Researcher: The target is acetolactate synthase from Amylibacter, possibly just one domain of it: MIKYGAIGLLAFAGGAMAQPVPDLPSGLVVQLYDLRQIVEDGEPSLLYLGFLADDLSSVEYETASVDLDYLCENFALAEVAQSGQETDEVSIRIMDQPIAYGDADPDVKQFMSFYDITTGQCTWH

The starting binder is a nanobody: DVQLVESGGGSVQAGGSLRLSCAASGKTSSIWAMGWFRQAPGKEREGVAAGYVGAGGLYYADSVKGRFTVSLDNAENTVYLQMNSLKPEDTALYYCAANTRFRGGLLRPERYNYWGQGTQVTVSS

How does it sit on the target?

Modeller: All the structures and binding effects described here are computed predictions, and none is a laboratory measurement. Residues are numbered sequentially along each chain, without an antibody numbering scheme.

In CDR3, binder F102 lies against target Y48, S91, M112 and F114. The arginines of that loop meet target glutamates: R101 pairs with E40 and E43, R103 with E40 and E89, and R111 with E89. Binder W32 in CDR1 rests on target R93, M112 and the loop from G102 to A104. In CDR2, binder Y52, A55 and Y59 touch target F114, M112 and W124, respectively.

Researcher: With that as the template, what does Y52W/G104F do?

Modeller: Predicted affinity falls. In the template, binder Y52 of CDR2 leans on target F114, while binder G104 of CDR3 only grazes target F114 and H125. The candidate cannot be placed reliably. Two larger rings near the same target residue might crowd each other, but neither mutation can be blamed alone.

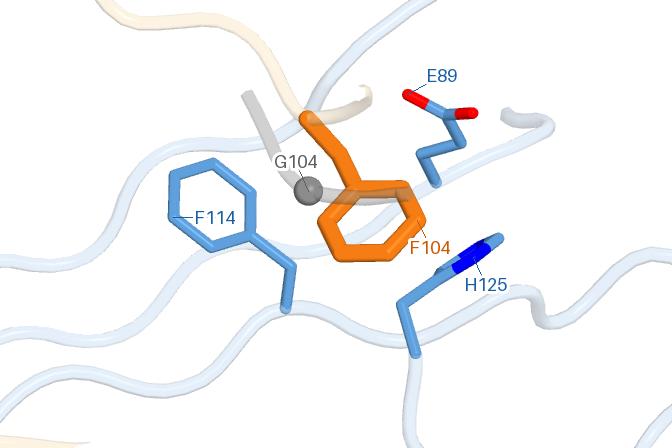
The G104F mutation near target E89, F114 and H125, with the old side chain in gray, the new one in orange and target residues in blue. Dashes in these pictures mark polar contacts in a single prediction; the description keeps to bonds found in a majority of the models.

Researcher: What about S29K/G54S, in CDR1 and CDR2?

Modeller: The modelled interaction is about as strong as before. Both positions start with only glancing contact. Binder K29 now makes a backbone-to-backbone hydrogen bond with target A104, and binder S54 touches target P106 and hydrogen bonds to Q110. These additions bring no net gain, so the template stays.

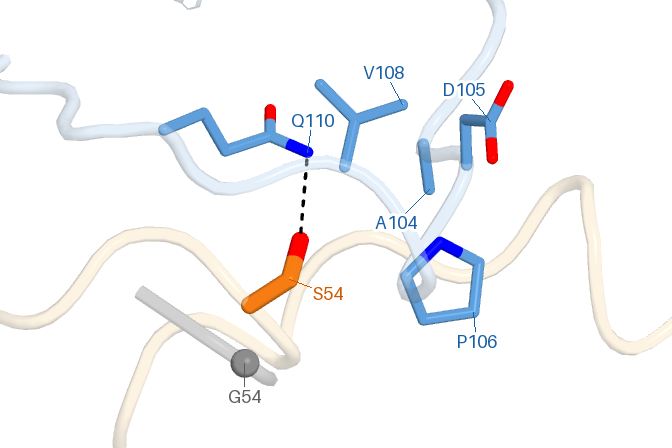
The G54S mutation with target A104, P106 and Q110.

Researcher: How does R103F in CDR3 fare?

Modeller: It is predicted to impair binding severely. Binder R103 forms salt bridges with target E40 and E89, hydrogen bonds to the backbone of P44 and lies along L46. With phenylalanine, no dependable pose emerges. A ring could cover the leucine but offers neither charge nor a hydrogen bond donor, which this acidic patch probably needs.

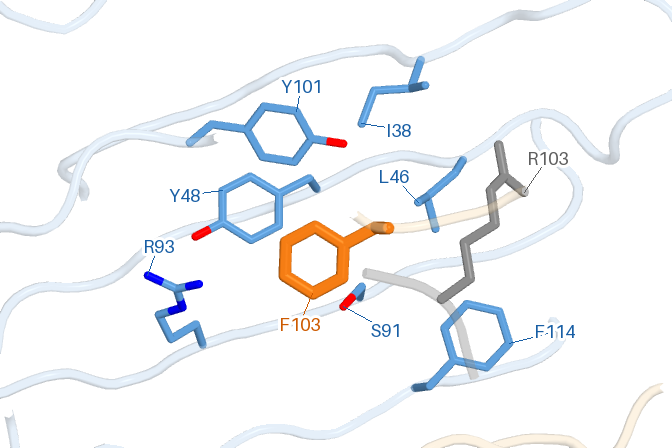
The R103F mutation with target I38, L46, Y48 and F114.

Researcher: And W32F/G104I?

Modeller: Predicted affinity hardly moves. Binder F32 keeps the tryptophan's contacts with target D103, A104 and M112, but loses R93 and G102. Binder I104 meets target I38, E40, E43 and L46, whereas the glycine sat near F114 and H125. The nanobody docks differently here, so these are more than local changes. The template is kept.

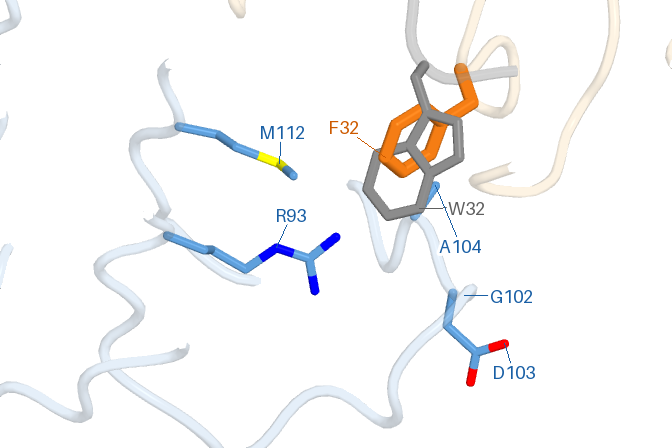
The W32F mutation with target R93, G102, D103, A104 and M112.

Researcher: What happens with W32N/G105K?

Modeller: The pair is computed to be roughly neutral and is not carried forward. Binder N32 has no lasting contact with the target, and binder A55 leaves target M112. In CDR3, K105 rests against target H125, replacing the glycine's backbone hydrogen bond. Binder F102 adds contact with target R93 and a backbone hydrogen bond to S91. Gains in CDR3 may offset the missing ring.

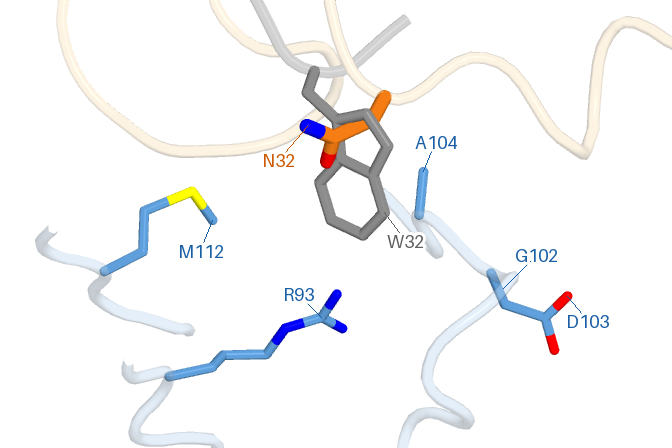
The W32N mutation beside target R93, M112 and the G102 to A104 loop.

Researcher: What does W32Y do on its own?

Modeller: It is predicted to improve binding, and it becomes the template. Tyrosine gives up the tryptophan's contacts with target R93 and M112, but stays against D103 and A104 and hydrogen bonds to the backbone of G102 and D103. A ring with a polar tip plausibly suits this exposed loop backbone.

Elsewhere, binder S29 and F102 gain backbone hydrogen bonds to target A104 and S91, and binder V53 reaches target P106. Binder R103 loses its salt bridge to target E40, and binder G105 its bond to target H125.

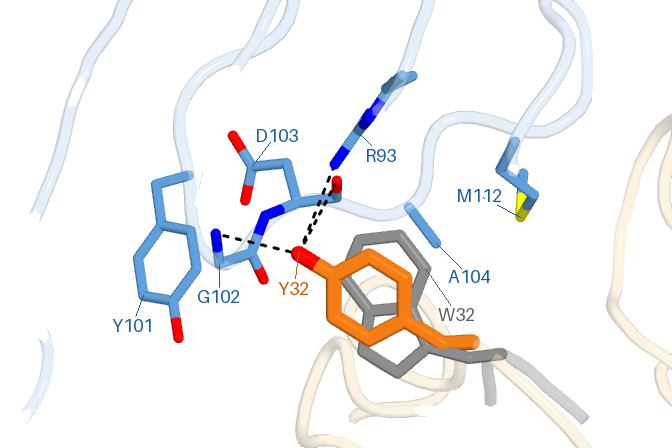
The W32Y mutation with target R93, G102, D103, A104 and M112.

Researcher: What comes of A55Y in CDR2?

Modeller: Binding is predicted to stay much the same. Binder A55 now sits against target F111, and tyrosine keeps that contact while adding Q110. The ring fits without evident benefit, so alanine remains.

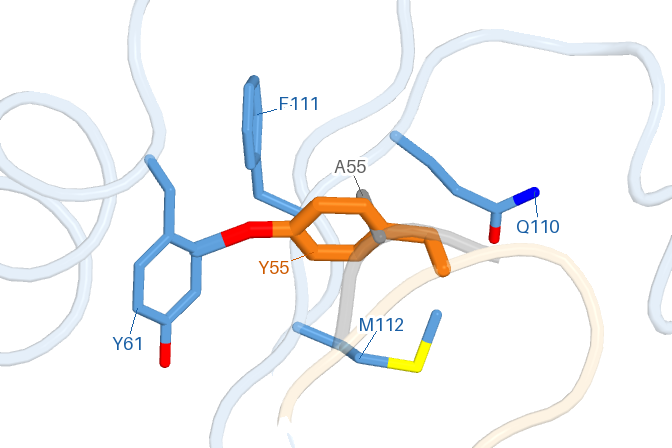
The A55Y mutation with target Y61, Q110, F111 and M112.

Researcher: And G56T/F102W?

Modeller: The modelled interaction gets much weaker. Binder T56 in CDR2 merely brushes target Y61, where the glycine had no stable partner. Binder W102 still meets target Y48, R93, M112 and F114 and adds Y101, but loses both the contact and the hydrogen bond with S91. Binder R103 regains its salt bridge to target E40. The larger ring may sit poorly, or threonine may strain a loop that needs glycine's flexibility.

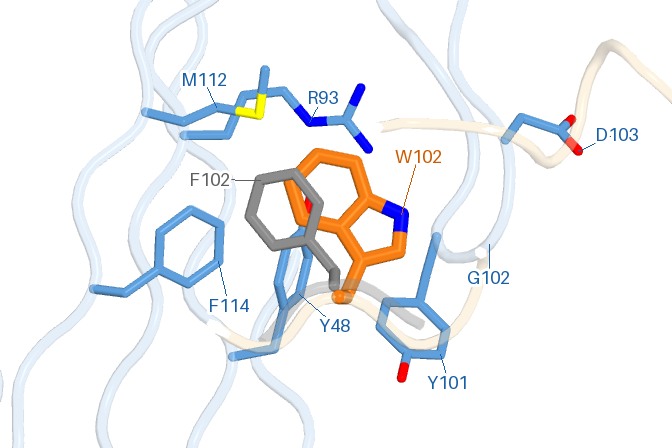
The F102W mutation among target Y48, R93, Y101, M112 and F114.

Researcher: How about G104R alone?

Modeller: Predicted affinity falls sharply. Binder G104 has only faint contact with target F114 and H125, yet the arginine candidate has no convincing pose, despite the glutamates nearby. Glycine may provide a backbone shape or clearance that this docking needs. The isoleucine tolerated here earlier came with a second mutation and a different pose.

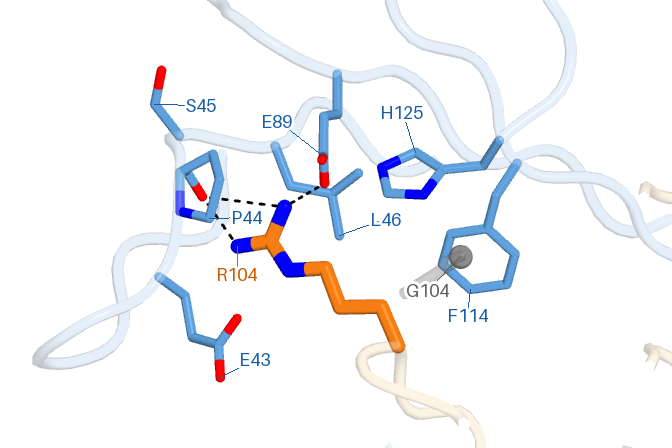
The G104R mutation with target E43, L46, E89, F114 and H125.

Researcher: What about the neighbouring position, with G105I?

Modeller: This mutation is computed to be favorable and joins the template. Binder G105 only skims target H125, whereas isoleucine nestles against Y115, D116, W124 and H125. A branched hydrophobic side chain probably fills unused space beside those rings. In CDR2, binder Y52 also gains contact with target S113 and a hydrogen bond to the F114 backbone, while binder Y59 hydrogen bonds to target Y61.

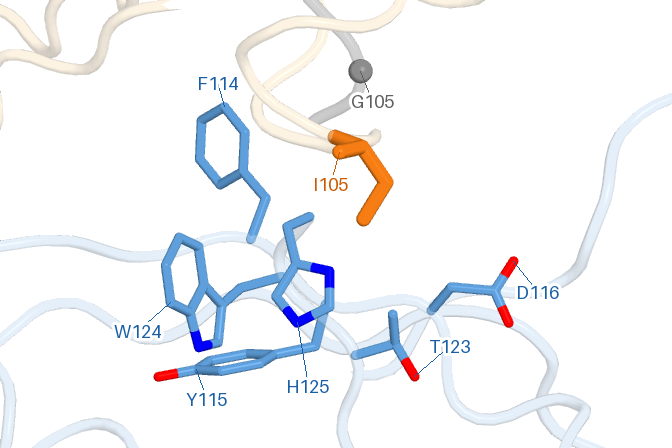
The G105I mutation with target Y115, D116, W124 and H125.

Researcher: What is the effect of S30L/A55F?

Modeller: Together they are predicted to diminish binding. Binder L30 in CDR1 stays at the fringe of target G102 and A104, like the serine. Binder F55 keeps the alanine's contacts with target K109 and F111 but loses its backbone hydrogen bond with Q110. Binder Y52 also loses its bond to target F114, and binder I105 slips off target Y115 and D116. The added bulk may shift the loops, though tyrosine at binder position 55 was tolerated in an earlier template.

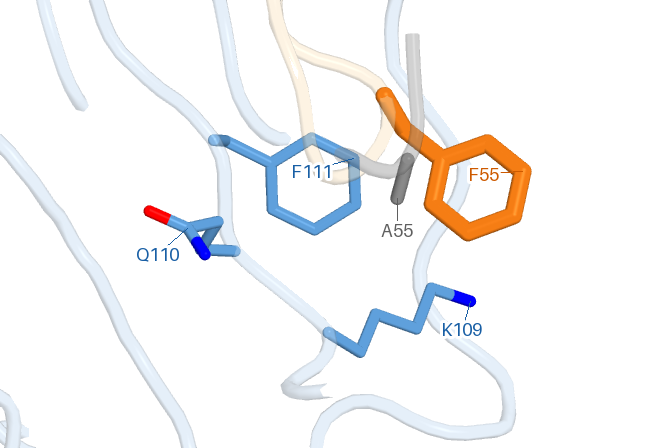
The A55F mutation with target K109, Q110 and F111.

Researcher: And G54D/G57P, both in CDR2?

Modeller: The modelled interaction gets stronger, making this the new template. Binder G54 was only loosely near target P106 and Q110, while aspartate lies against Q110, F111 and M112 and hydrogen bonds to the M112 backbone. Binder P57 turns a marginal contact with target Y61 into close packing. Proline often sits well on aromatic rings and may also stiffen the loop. The gain belongs to the pair, and it comes despite binder Y52 losing target M112, S113 and its hydrogen bond to F114.

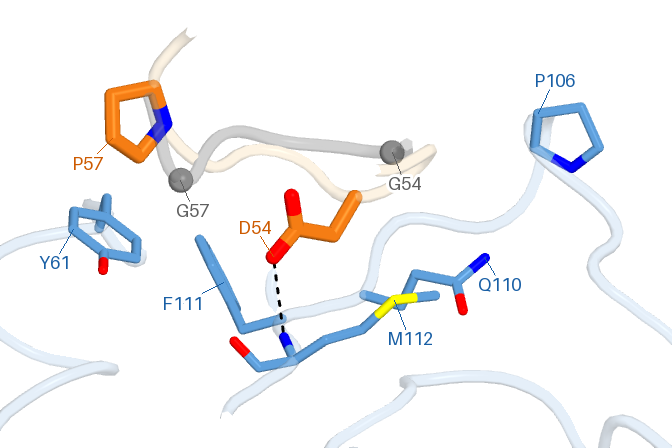
The G54D/G57P mutations with target Y61, Q110, F111 and M112.

Researcher: How does A55K/R103Y turn out?

Modeller: It is computed to be highly unfavorable, with no reliable pose. In the template, binder A55 fits against target K109 and F111 and bonds to the Q110 backbone, while binder R103 engages target P44, L46 and E89. Lysine could be repelled by target K109, and tyrosine cannot form the salt bridge to E89. The result echoes R103F, although either mutation could contribute.

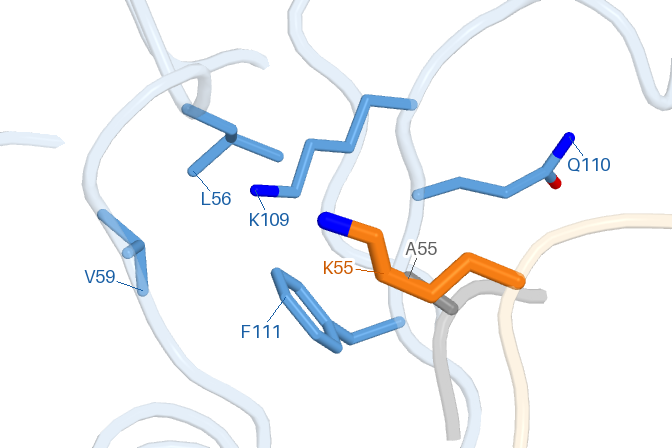
The A55K mutation, with the variant laid onto the earlier design's pose, near target K109, Q110 and F111.

Researcher: What does Y32E/F102Y do?

Modeller: Predicted affinity falls steeply, and the nanobody adopts another pose. Binder E32 keeps none of the tyrosine's hold on the target's G102 to A104 loop. Binder Y102 leaves the patch around target Y48, M112 and F114 and only brushes Y61. Glutamate might be repelled by target D103, and a hydroxyl might be awkward in that largely hydrophobic patch, but the effects cannot be separated.

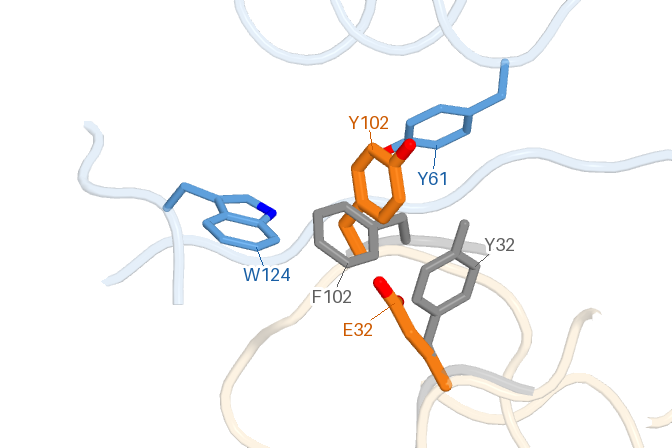
The Y32E/F102Y mutations, with the old binder laid onto the new pose, near target Y61 and W124.

Researcher: And Y32N by itself?

Modeller: It is predicted to diminish binding greatly. Binder Y32 covers target G102 to A104 and hydrogen bonds to that loop's backbone, whereas the asparagine candidate finds no trustworthy pose. The shorter side chain probably cannot do both jobs. Asparagine was tolerated alongside G105K in the starting design, so reliance on the ring seems to depend on the rest of the interface.

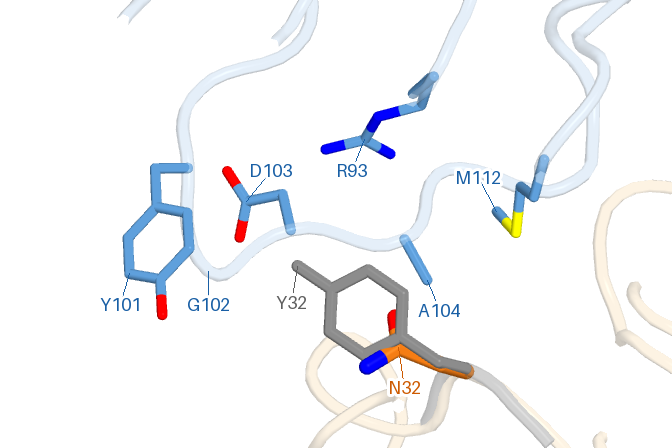
The Y32N mutation, with the variant laid onto the earlier design's pose, beside target G102, D103 and A104.

Researcher: What about P57A?

Modeller: The modelled interaction becomes far weaker. Alanine scarcely reaches target Y61, on which binder P57 rests. Binder Y32 loses its hydrogen bond to target G102, and binder V53 and A55 lose target P106 and K109. A new bond from binder Y59 to the target H125 backbone does not compensate. These scattered losses suggest that proline shapes CDR2 as well as touching the target.

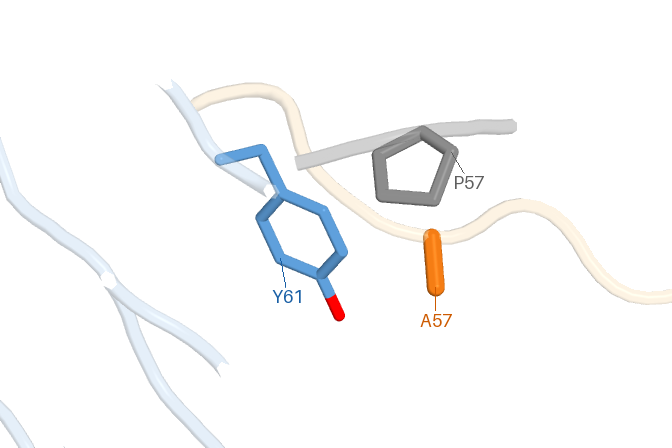
The P57A mutation beside target Y61.

Researcher: What happens with R111S in CDR3?

Modeller: This is predicted to impair binding. Binder R111 forms a salt bridge with target E89, while serine has no consistent contact. Binder S29 and Y32 also lose hydrogen bonds to target A104 and G102, and Y32 no longer rests on target D103. Binder S29 gains target P106, and binder Y52 regains target M112 and S113, but the missing charge pair probably matters more.

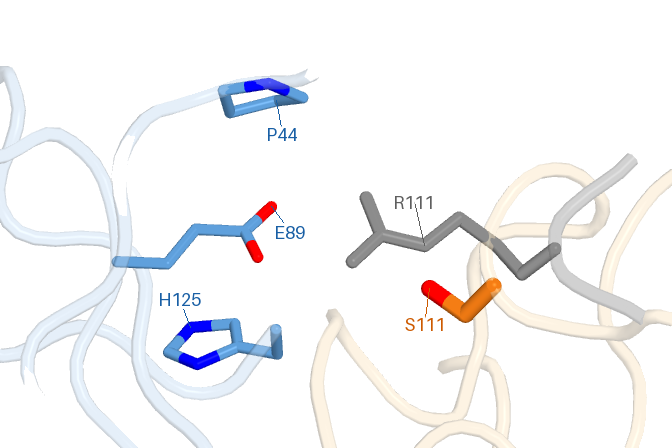
The R111S mutation with target P44, E89 and H125.

Researcher: Which design is best overall?

Modeller: The one carrying W32Y/G54D/G57P/G105I, whose predicted binding is far stronger than the starting design's and whose interface is modelled with confidence: DVQLVESGGGSVQAGGSLRLSCAASGKTSSIYAMGWFRQAPGKEREGVAAGYVDAGPLYYADSVKGRFTVSLDNAENTVYLQMNSLKPEDTALYYCAANTRFRGILLRPERYNYWGQGTQVTVSS

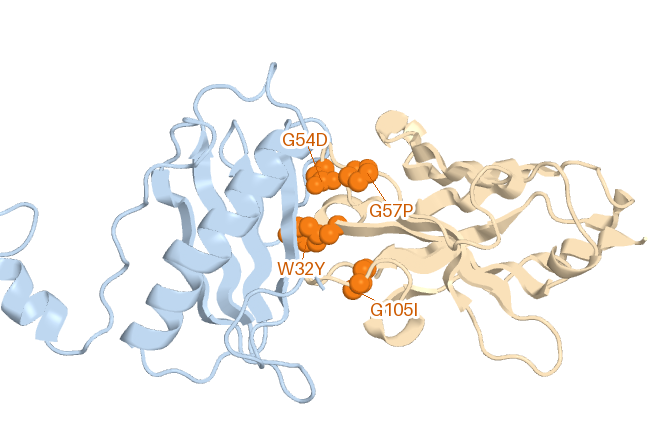
The whole final complex, with the target in pale blue, the binder in pale orange and side chains that differ from the start as orange spheres.

Researcher: What does this target want from a binder?

Modeller: The predictions favor arginines at binder positions 103 and 111, both facing target E89, with binder R101 pairing with target E43. They favor keeping binder F102 on the patch formed by target Y48, M112 and F114, although it was only ever changed in pairs. Binder position 32 does best with tyrosine, which both covers and hydrogen bonds to the target's G102 to A104 loop.

In CDR2, the predictions favor proline at 57 against target Y61, accompanied by aspartate at 54 bonding to the target M112 backbone, with alanine sufficient at 55. Isoleucine at binder position 105 is favorable when introduced, though its contacts are not evident in the final model.

The predictions argue against removing the arginines at binder positions 103 and 111, stripping the ring from 32 in this design, or trimming the proline at 57. Glycine remains the safest choice at binder position 104, and extra bulk or extra contacts alone do not reliably raise predicted affinity.